Researcher: The binder covers a stretch of loops on a PARCEL domain protein from the Mycoplasma mycoides group.

The target sequence is METISLNVNYLKRHKITGNKLEDIGYYKEGNLIRIEHIPYNVEIIACYLPREITSLKNAFVTRTNDIKWDVKWDTSNIVDISGTFYNTKEITDKSIRDWNTSKVTNMSEMFAYSKGFNLDLSSWDVSKVKTMKKMFLNAEKI

The starting minibinder is GDDEIRQMYKQLFELARDFRQTDDRDEKIRILERVLEVVDYVEKTEFGKAKDPILLDSGKDQADTYRSYARTWLRENRNQ

Predicted complex (target, then binder):
């Protein structure tokens, strides 16, 4: 996986106070600006999504704990949400249902190996999606 | 073709929503039978028309995934 095998030159790093994410880090990956992985000790997202970010790839991979959004993320610039909730336990915050997916082309593996994800995705715009491959691979629910 | 595969994704999300919203076992059965009908129909009529091979591969994967979940639930719950 390229984020593990390559050195990452962050444009900005997370600011974390206790269990709260106060500012979001990101880095350039190809033609995209990708979110820094959200550390497992973060349980509260207390900051808006920077407009620069176009990729949430693997943002919350392998979480075993819940996380809540204290603010609404504007996802209208996101093109890649692949693996965002790969191998996660249940995330109970329903604001994800309201994410703007109108520019998203890649949803692959987004909920692969997830346990207890049970979100209504019917409002999501899939008109530009190129791939959802393995989106629910070995997921407990669809 | 390609547009119809994307429409299948939307339909499947809507059927999954409908499945979650009902506690009526007969309605759940009917929804999953509709899932099977949708994926079989799109596979039969639209996959051969697809122009984007990445989208086609994704469509096949999602059809297989939803079919598998539907068949498993129906097998485990129709006789219970």
């Amino acid at each position: 996986m390229e984020t593990i095998s390559l050195n990452v030159n962050y444009l900005k790093r997370h600011k974390i106070t206790g269990n709260k994410l106060e500012d979001i880090g990101y880095y350039k990956e190809g033609n995209l600006i990708r979110i820094e992985h959200i550390p497992y000790n973060v349980e509260i997202i207390a900051c808006y999504l920077p407009r620069e970010i176009t990729s949430l790839k693997n943002a919350f991979v392998t979480r075993t704990n819940d996380i809540k959004w204290d603010v609404k993320w504007d996802t209208s610039n996101i093109v890649d949400i692949s693996g965002t909730f790969y191998n996660t336990k249940e995330i109970t915050d329903k604001s994800i249902r309201d994410w703007n997916t109108s520019k998203v082309t890649n949803m692959s593996e987004m909920f692969a190996y997830s346990k207890g994800f049970n979100l209504d995705l019917s409002s999501w715009d899939v008109s530009k999606v190129k791939t959802m491959k393995k989106m629910f691979l070995n997921a407990e629910k669809i | 073709g390609d547009d119809e595969i994307r429409q299948m994704y939307k339909q499947l999300f809507e059927l999954a929503r409908d499945f979650r919203q009902t506690d009526d076992r007969d309605e759940k059965i009917r929804i999953l039978e509709r899932v099977l009908e949708v994926v079989d129909y799109v596979e039969k009529t639209e996959f051969g028309k697809a122009k984007d091979p990445i989208l086609l591969d994704s469509g096949k994967d999602q059809a297989d995934t939803y079919r598998s979940y539907a068949r498993t639930w129906l097998r485990e719950n129709r006789n219970q």

What does that surface offer?

Modeller: A hydrophobic patch of Leu121, Met132, Met135, Phe136 and Ile142, bordered by polar side chains, lysines and exposed backbone. The binder meets it with helices 1 and 3. Residues numbered above 100 are always the target's, and the rest are the binder's. All structures and binding outcomes here are computed, with nothing measured in a lab.

Researcher: What does Arg17→Tyr + Gln62→Leu do?

Modeller: It is expected to hurt badly. On helix 1, Arg17 hydrogen-bonds to Ser122, whereas tyrosine only rests against Leu119 and Asp120. On helix 3, leucine gives up glutamine's bond to the Met132 backbone and hardly reaches the patch, so little seems to compensate.

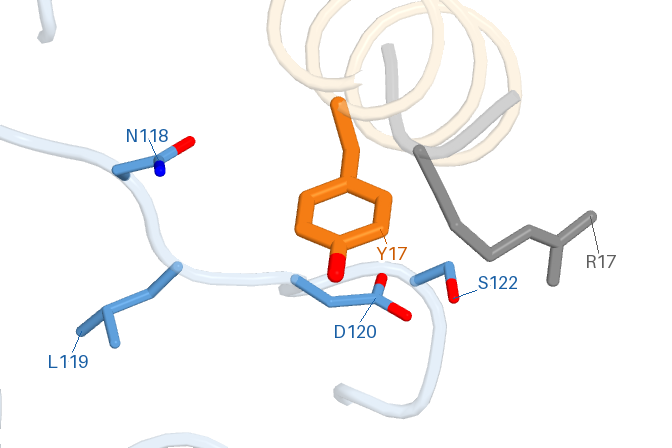
Arg17→Tyr near Asn118, Leu119, Asp120 and Ser122, with the old side chain gray, the new one orange and target residues blue. The close-ups each come from a single predicted structure, whose polar contacts are dashed; the text counts only contacts that most of the models share.

Researcher: And Glu14→Asn + Arg20→Leu?

Modeller: That variant falls far behind in the prediction, with no reliable placement on the target. Glu14 only grazes Ser122, but Arg20 hydrogen-bonds to Asn118 and the backbone of Leu119 and Ile142. Leucine's side chain cannot do that, which may explain the loss.

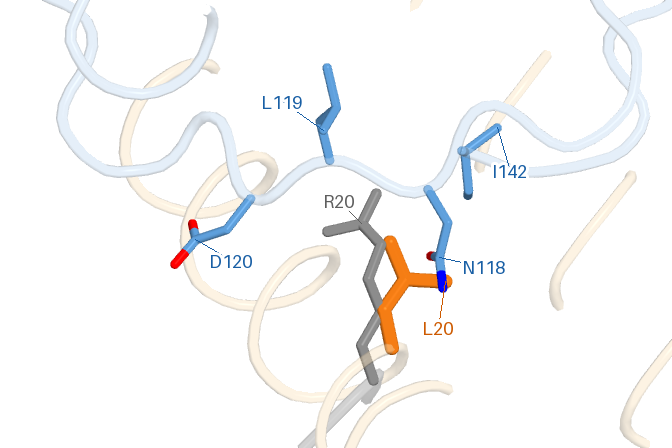
Arg20→Leu, laid onto the earlier pose, near Asn118, Leu119, Asp120 and Ile142.

Researcher: What about Lys10→His + Ala16→Lys + Ile54→Trp?

Modeller: A large loss is expected, and the binding pose is uncertain. Histidine may be too short for Lys10's bonds to the Ser122 and Trp124 backbone. The other replacements add bulk beside Ile142 and Lys130.

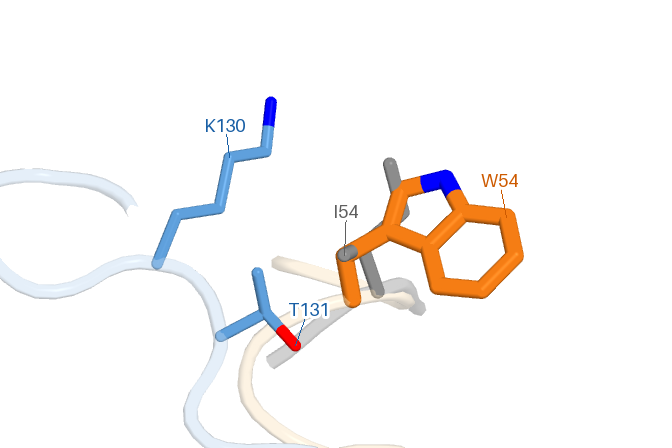
Ile54→Trp, laid onto the earlier pose, near Lys130 and Thr131.

Researcher: How does Arg17→Asn + Ile54→His fare?

Modeller: It comes out far behind in the prediction. Asparagine trades the Ser122 hydrogen bond for bonds to Asp120 and the Leu121 backbone. Histidine loses isoleucine's contact with Lys130, and Arg6 and Arg20 each lose hydrogen bonding too.

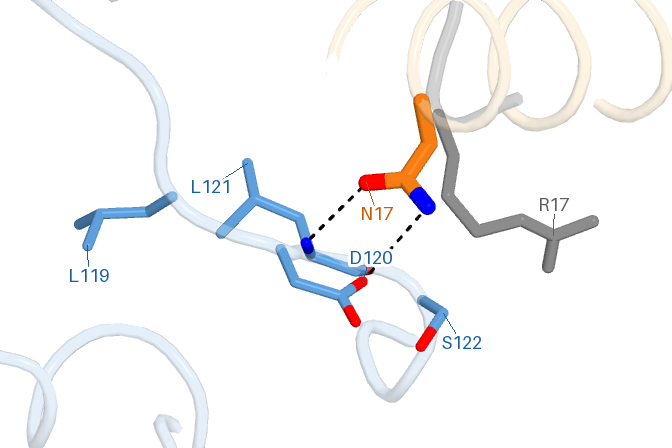
Arg17→Asn near Leu119, Asp120, Leu121 and Ser122, with the old binder laid onto the new pose.

Researcher: Take Glu14→Asp + Asp61→Glu.

Modeller: This is expected to hurt greatly, leaving no dependable pose. Asp61 on helix 3 lies against Lys133 and bonds to the Lys134 backbone. Both replacements preserve charge, so side-chain length may matter, since a backbone bond needs precise reach.

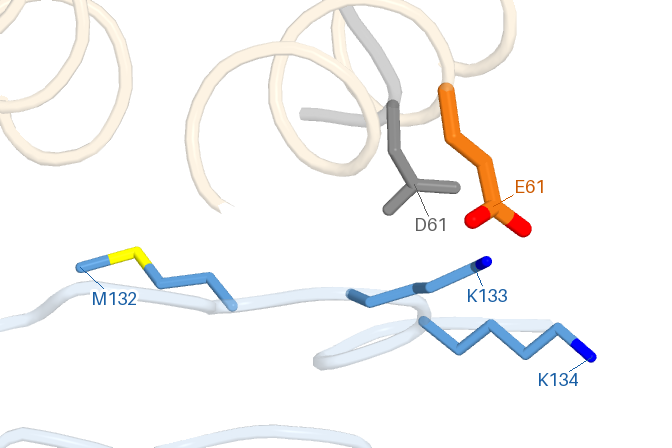
Asp61→Glu near Met132, Lys133 and Lys134.

Researcher: What happens with Glu14→Lys + Leu55→Met + Tyr66→Gln?

Modeller: The prediction puts it far behind, without a settled pose. Glu14 and Leu55 only brush the target, while Tyr66 covers Phe136 and Ile142. Losing that ring is a plausible cause, though it is not isolated.

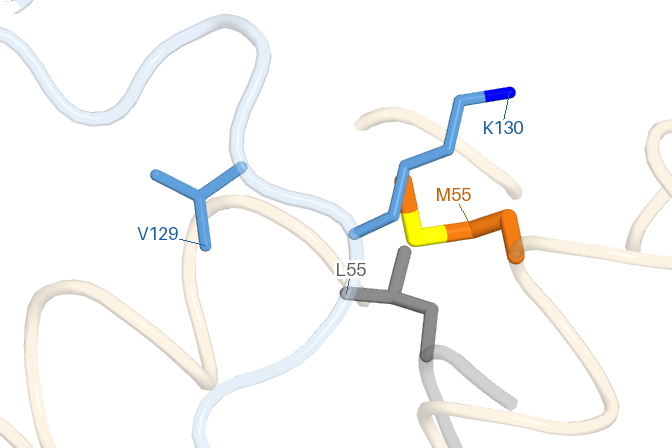
Leu55→Met near Val129 and Lys130.

Researcher: And Tyr9→Phe + Arg20→Lys?

Modeller: It comes out ahead in the prediction and becomes the best design so far. Phenylalanine still sits against Met132, and shedding the hydroxyl may suit that greasy neighbour. Lysine keeps arginine's charge and hydrogen-bond partners. On helix 3, Leu55 gains a backbone bond with Lys130, and Ser58 bonds to Thr131.

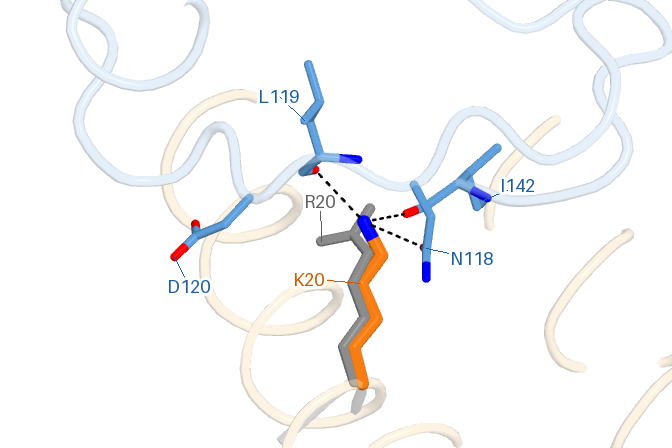
Arg20→Lys near Asn118, Leu119, Asp120 and Ile142.

Researcher: From there, what does Lys20→Gln + Gln62→Tyr do?

Modeller: It is expected to hurt severely, and no clear pose emerges. Glutamine is shorter than lysine and uncharged, so it may miss Asn118 and the nearby backbone. Tyrosine may crowd Met132, where Gln62 makes a hydrogen bond.

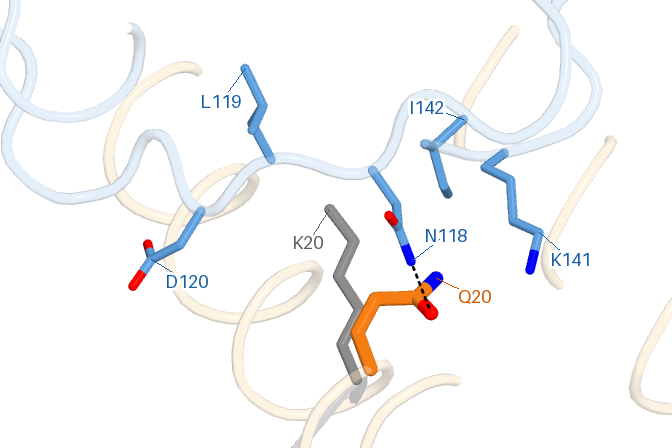
Lys20→Gln near Asn118, Leu119, Asp120, Lys141 and Ile142.

Researcher: What about Glu14→Asp + Tyr66→Glu?

Modeller: This lands far behind in the prediction, with its placement unresolved. Glu14, which now touches Ser122, is shortened, and a charge replaces the ring over Phe136 and Ile142. Burying a carboxylate there would probably be costly.

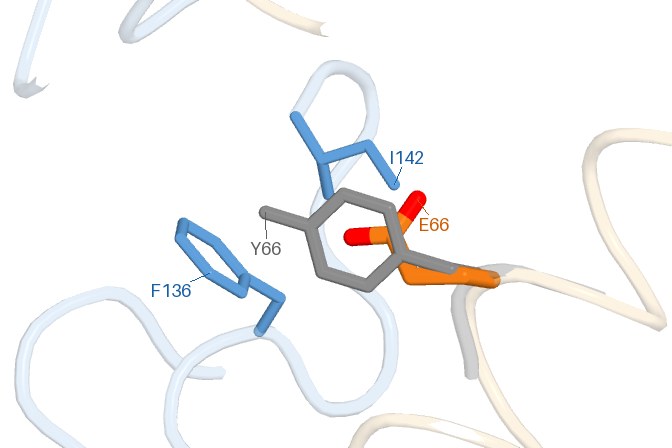
Tyr66→Glu, laid onto the earlier pose, near Phe136 and Ile142.

Researcher: How does Lys28→Arg + Ile54→Glu + Gln62→Ile do?

Modeller: It is expected to help, and all three carry forward. Ile62 exchanges glutamine's backbone bond for hydrophobic contact with both Met132 and Phe136. Leucine hardly reached them, so shape may count. Glu54 rests on Thr131, which Ile54 only skimmed, and its charge may suit the neighbouring lysines. Position 28, on helix 2, has no lasting target contact either way.

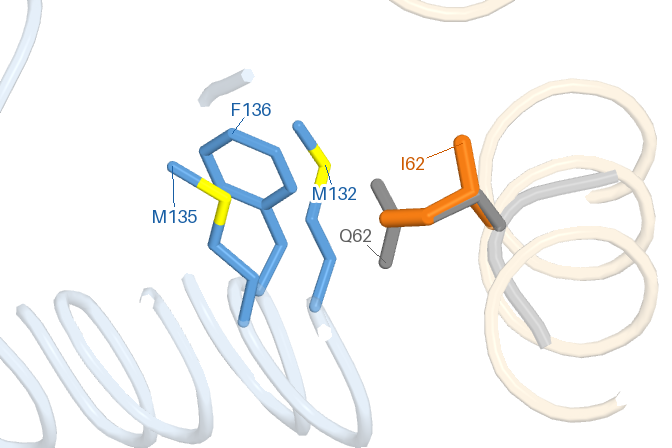
Gln62→Ile near Met132, Met135 and Phe136.

Researcher: And Phe13→Leu + Glu14→Lys?

Modeller: The prediction places it ahead, making it the best design so far. Phe13 spans much of the patch, while leucine touches only Leu121. However, Phe9 now also reaches Met107, Val126 and Met135, suggesting that the smaller neighbour lets it settle in. Lys14 leans on Ser122, and its charge may suit nearby Asp120.

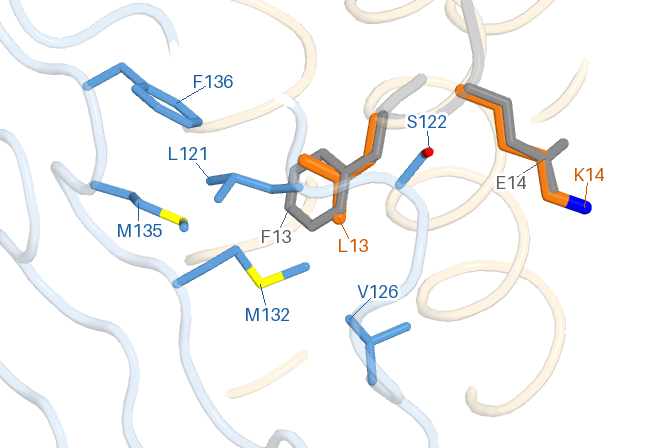
Phe13→Leu + Glu14→Lys near Leu121, Ser122, Val126, Met132, Met135 and Phe136.

Researcher: What does Asp57→Asn + Ile62→Gln do?

Modeller: It drops far behind in the prediction. Neutral asparagine loses the salt bridge to Lys133 and drifts out of contact. Glutamine keeps Met132 but loses Phe136, without recovering its former backbone bond. Either loss could contribute.

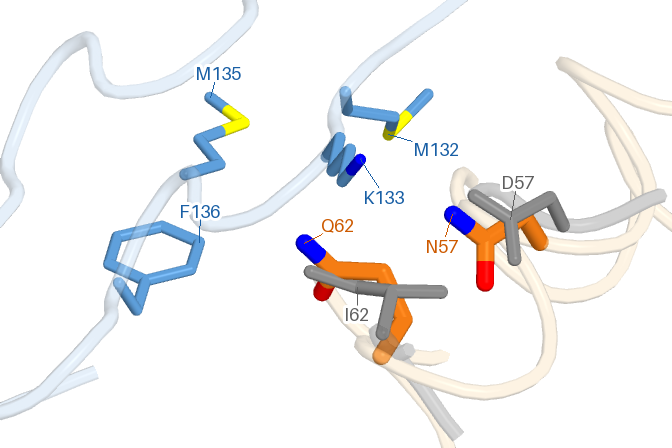
Asp57→Asn + Ile62→Gln near Met132, Lys133, Met135 and Phe136.

Researcher: Take Phe9→Trp + Arg17→Phe + Ser58→Asp.

Modeller: A heavy loss is expected. Tryptophan keeps Phe9's partners, and aspartate adds hydrogen bonds to Thr131 and the Lys133 backbone. But Phe17 cannot bond to Ser122, Leu13 leaves Leu121, and Leu55 lets go of Lys130. The extra bonds apparently do not offset these shifts.

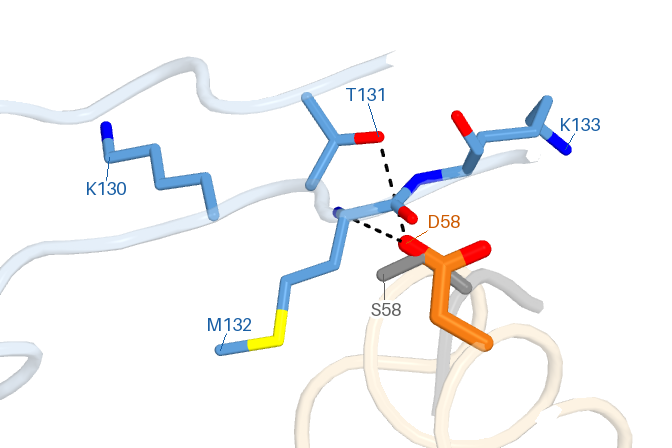
Ser58→Asp near Lys130, Thr131, Met132 and Lys133.

Researcher: What about Ser58→Phe + Asp61→Glu + Ile62→Met?

Modeller: It comes out far behind in the prediction, with no trustworthy pose. Ser58 fits closely against Thr131, Met132 and Lys133 and bonds to the Met132 backbone, so a ring probably lacks room. The other replacements may disturb the Lys134 backbone bond and the fit against Phe136.

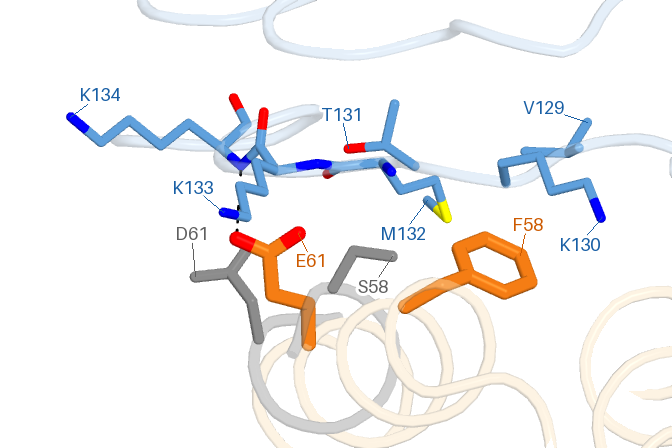
Ser58→Phe + Asp61→Glu near the target loop from Val129 to Lys134.

Researcher: And Lys10→Ile + Lys14→Trp + Ala16→Glu?

Modeller: That is expected to hurt a great deal, and the pose is in doubt. Isoleucine lacks the amine Lys10 offers the Ser122 and Trp124 backbone. Tryptophan adds bulk at Ser122, and glutamate puts a charge beside hydrophobic Ile142.

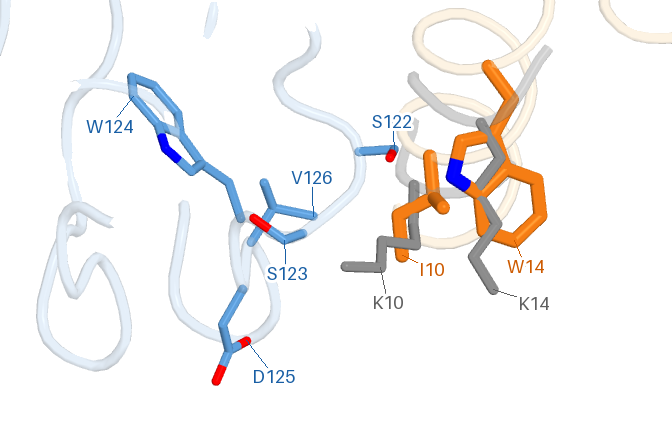
Lys10→Ile + Lys14→Trp near the target loop from Ser122 to Val126.

Researcher: How does Phe9→Tyr + Leu13→Phe + Lys14→Glu fare?

Modeller: Restoring these starting residues comes out behind in the prediction. Phe13 spreads over the patch again, but Tyr9 loses Met107 and Met135, Glu14 scarcely meets Ser122, and Lys10 loses its bond to Trp124. Positions 9 and 13 seem to compete for the same surface.

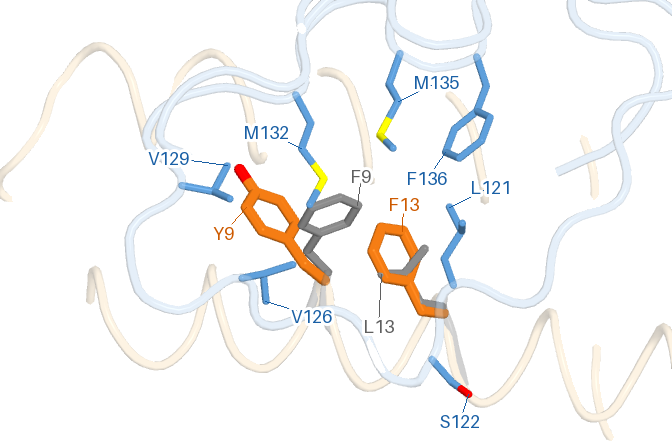
Phe9→Tyr + Leu13→Phe near Leu121, Val126, Met132, Met135 and Phe136.

Researcher: What does Ala16→Val + Asp57→Glu do?

Modeller: It is expected to hurt. Valine meets Ile142 more fully than alanine, and glutamate keeps the Lys133 salt bridge. Other helix 1 contacts shift, with Phe9 leaving Met107 but reaching Phe136. The contacts give no clear explanation.

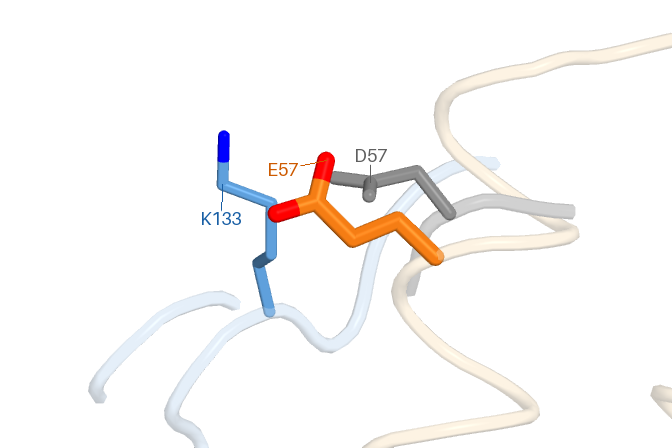
Asp57→Glu near Lys133.

Researcher: Which design is best overall?

Modeller: The one carrying Tyr9→Phe + Phe13→Leu + Glu14→Lys + Arg20→Lys + Lys28→Arg + Ile54→Glu + Gln62→Ile. It comes out far ahead of the start in the prediction, with a confidently modelled interface.

Its sequence is GDDEIRQMFKQLLKLARDFKQTDDRDERIRILERVLEVVDYVEKTEFGKAKDPELLDSGKDIADTYRSYARTWLRENRNQ

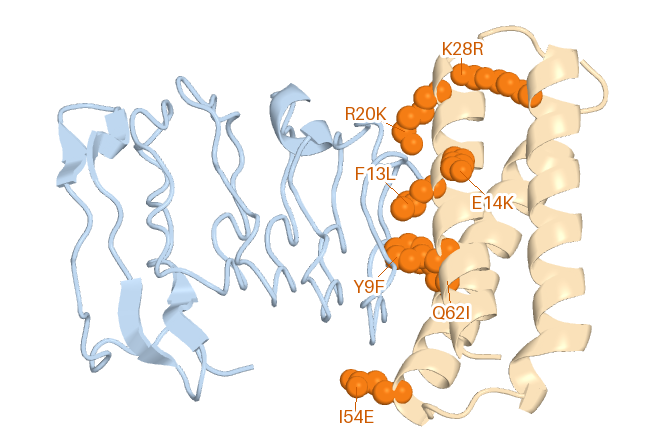
The final complex, with the target pale blue, the binder pale orange and side chains that differ from the start as orange spheres.

Researcher: So what does this target want from a binder?

Modeller: Every variant combines replacements, so single-position preferences are inferences. The predictions favor hydrophobic cover for the patch: Phe9 paired with the smaller Leu13, Ile62 against Met132 and Phe136, and Tyr66 and Tyr69 over Ile142.

Along helix 1, they favor long, positive side chains: Arg6, Lys10 and Lys20 to reach exposed target backbone, and Lys14 and Arg17 at Ser122. Facing the target's lysines, they favor acids: Asp52, just before helix 3, for Lys130, Asp57 for Lys133, and the short Asp61 for the Lys134 backbone, with a small Ser58 fitting between.

The changes to avoid, going by the predictions, are giving up the long positive residues at 10, 17 and 20, enlarging Ala16 or Ser58, neutralizing Asp57, lengthening Asp61, and swapping Tyr66's ring for glutamine or glutamate.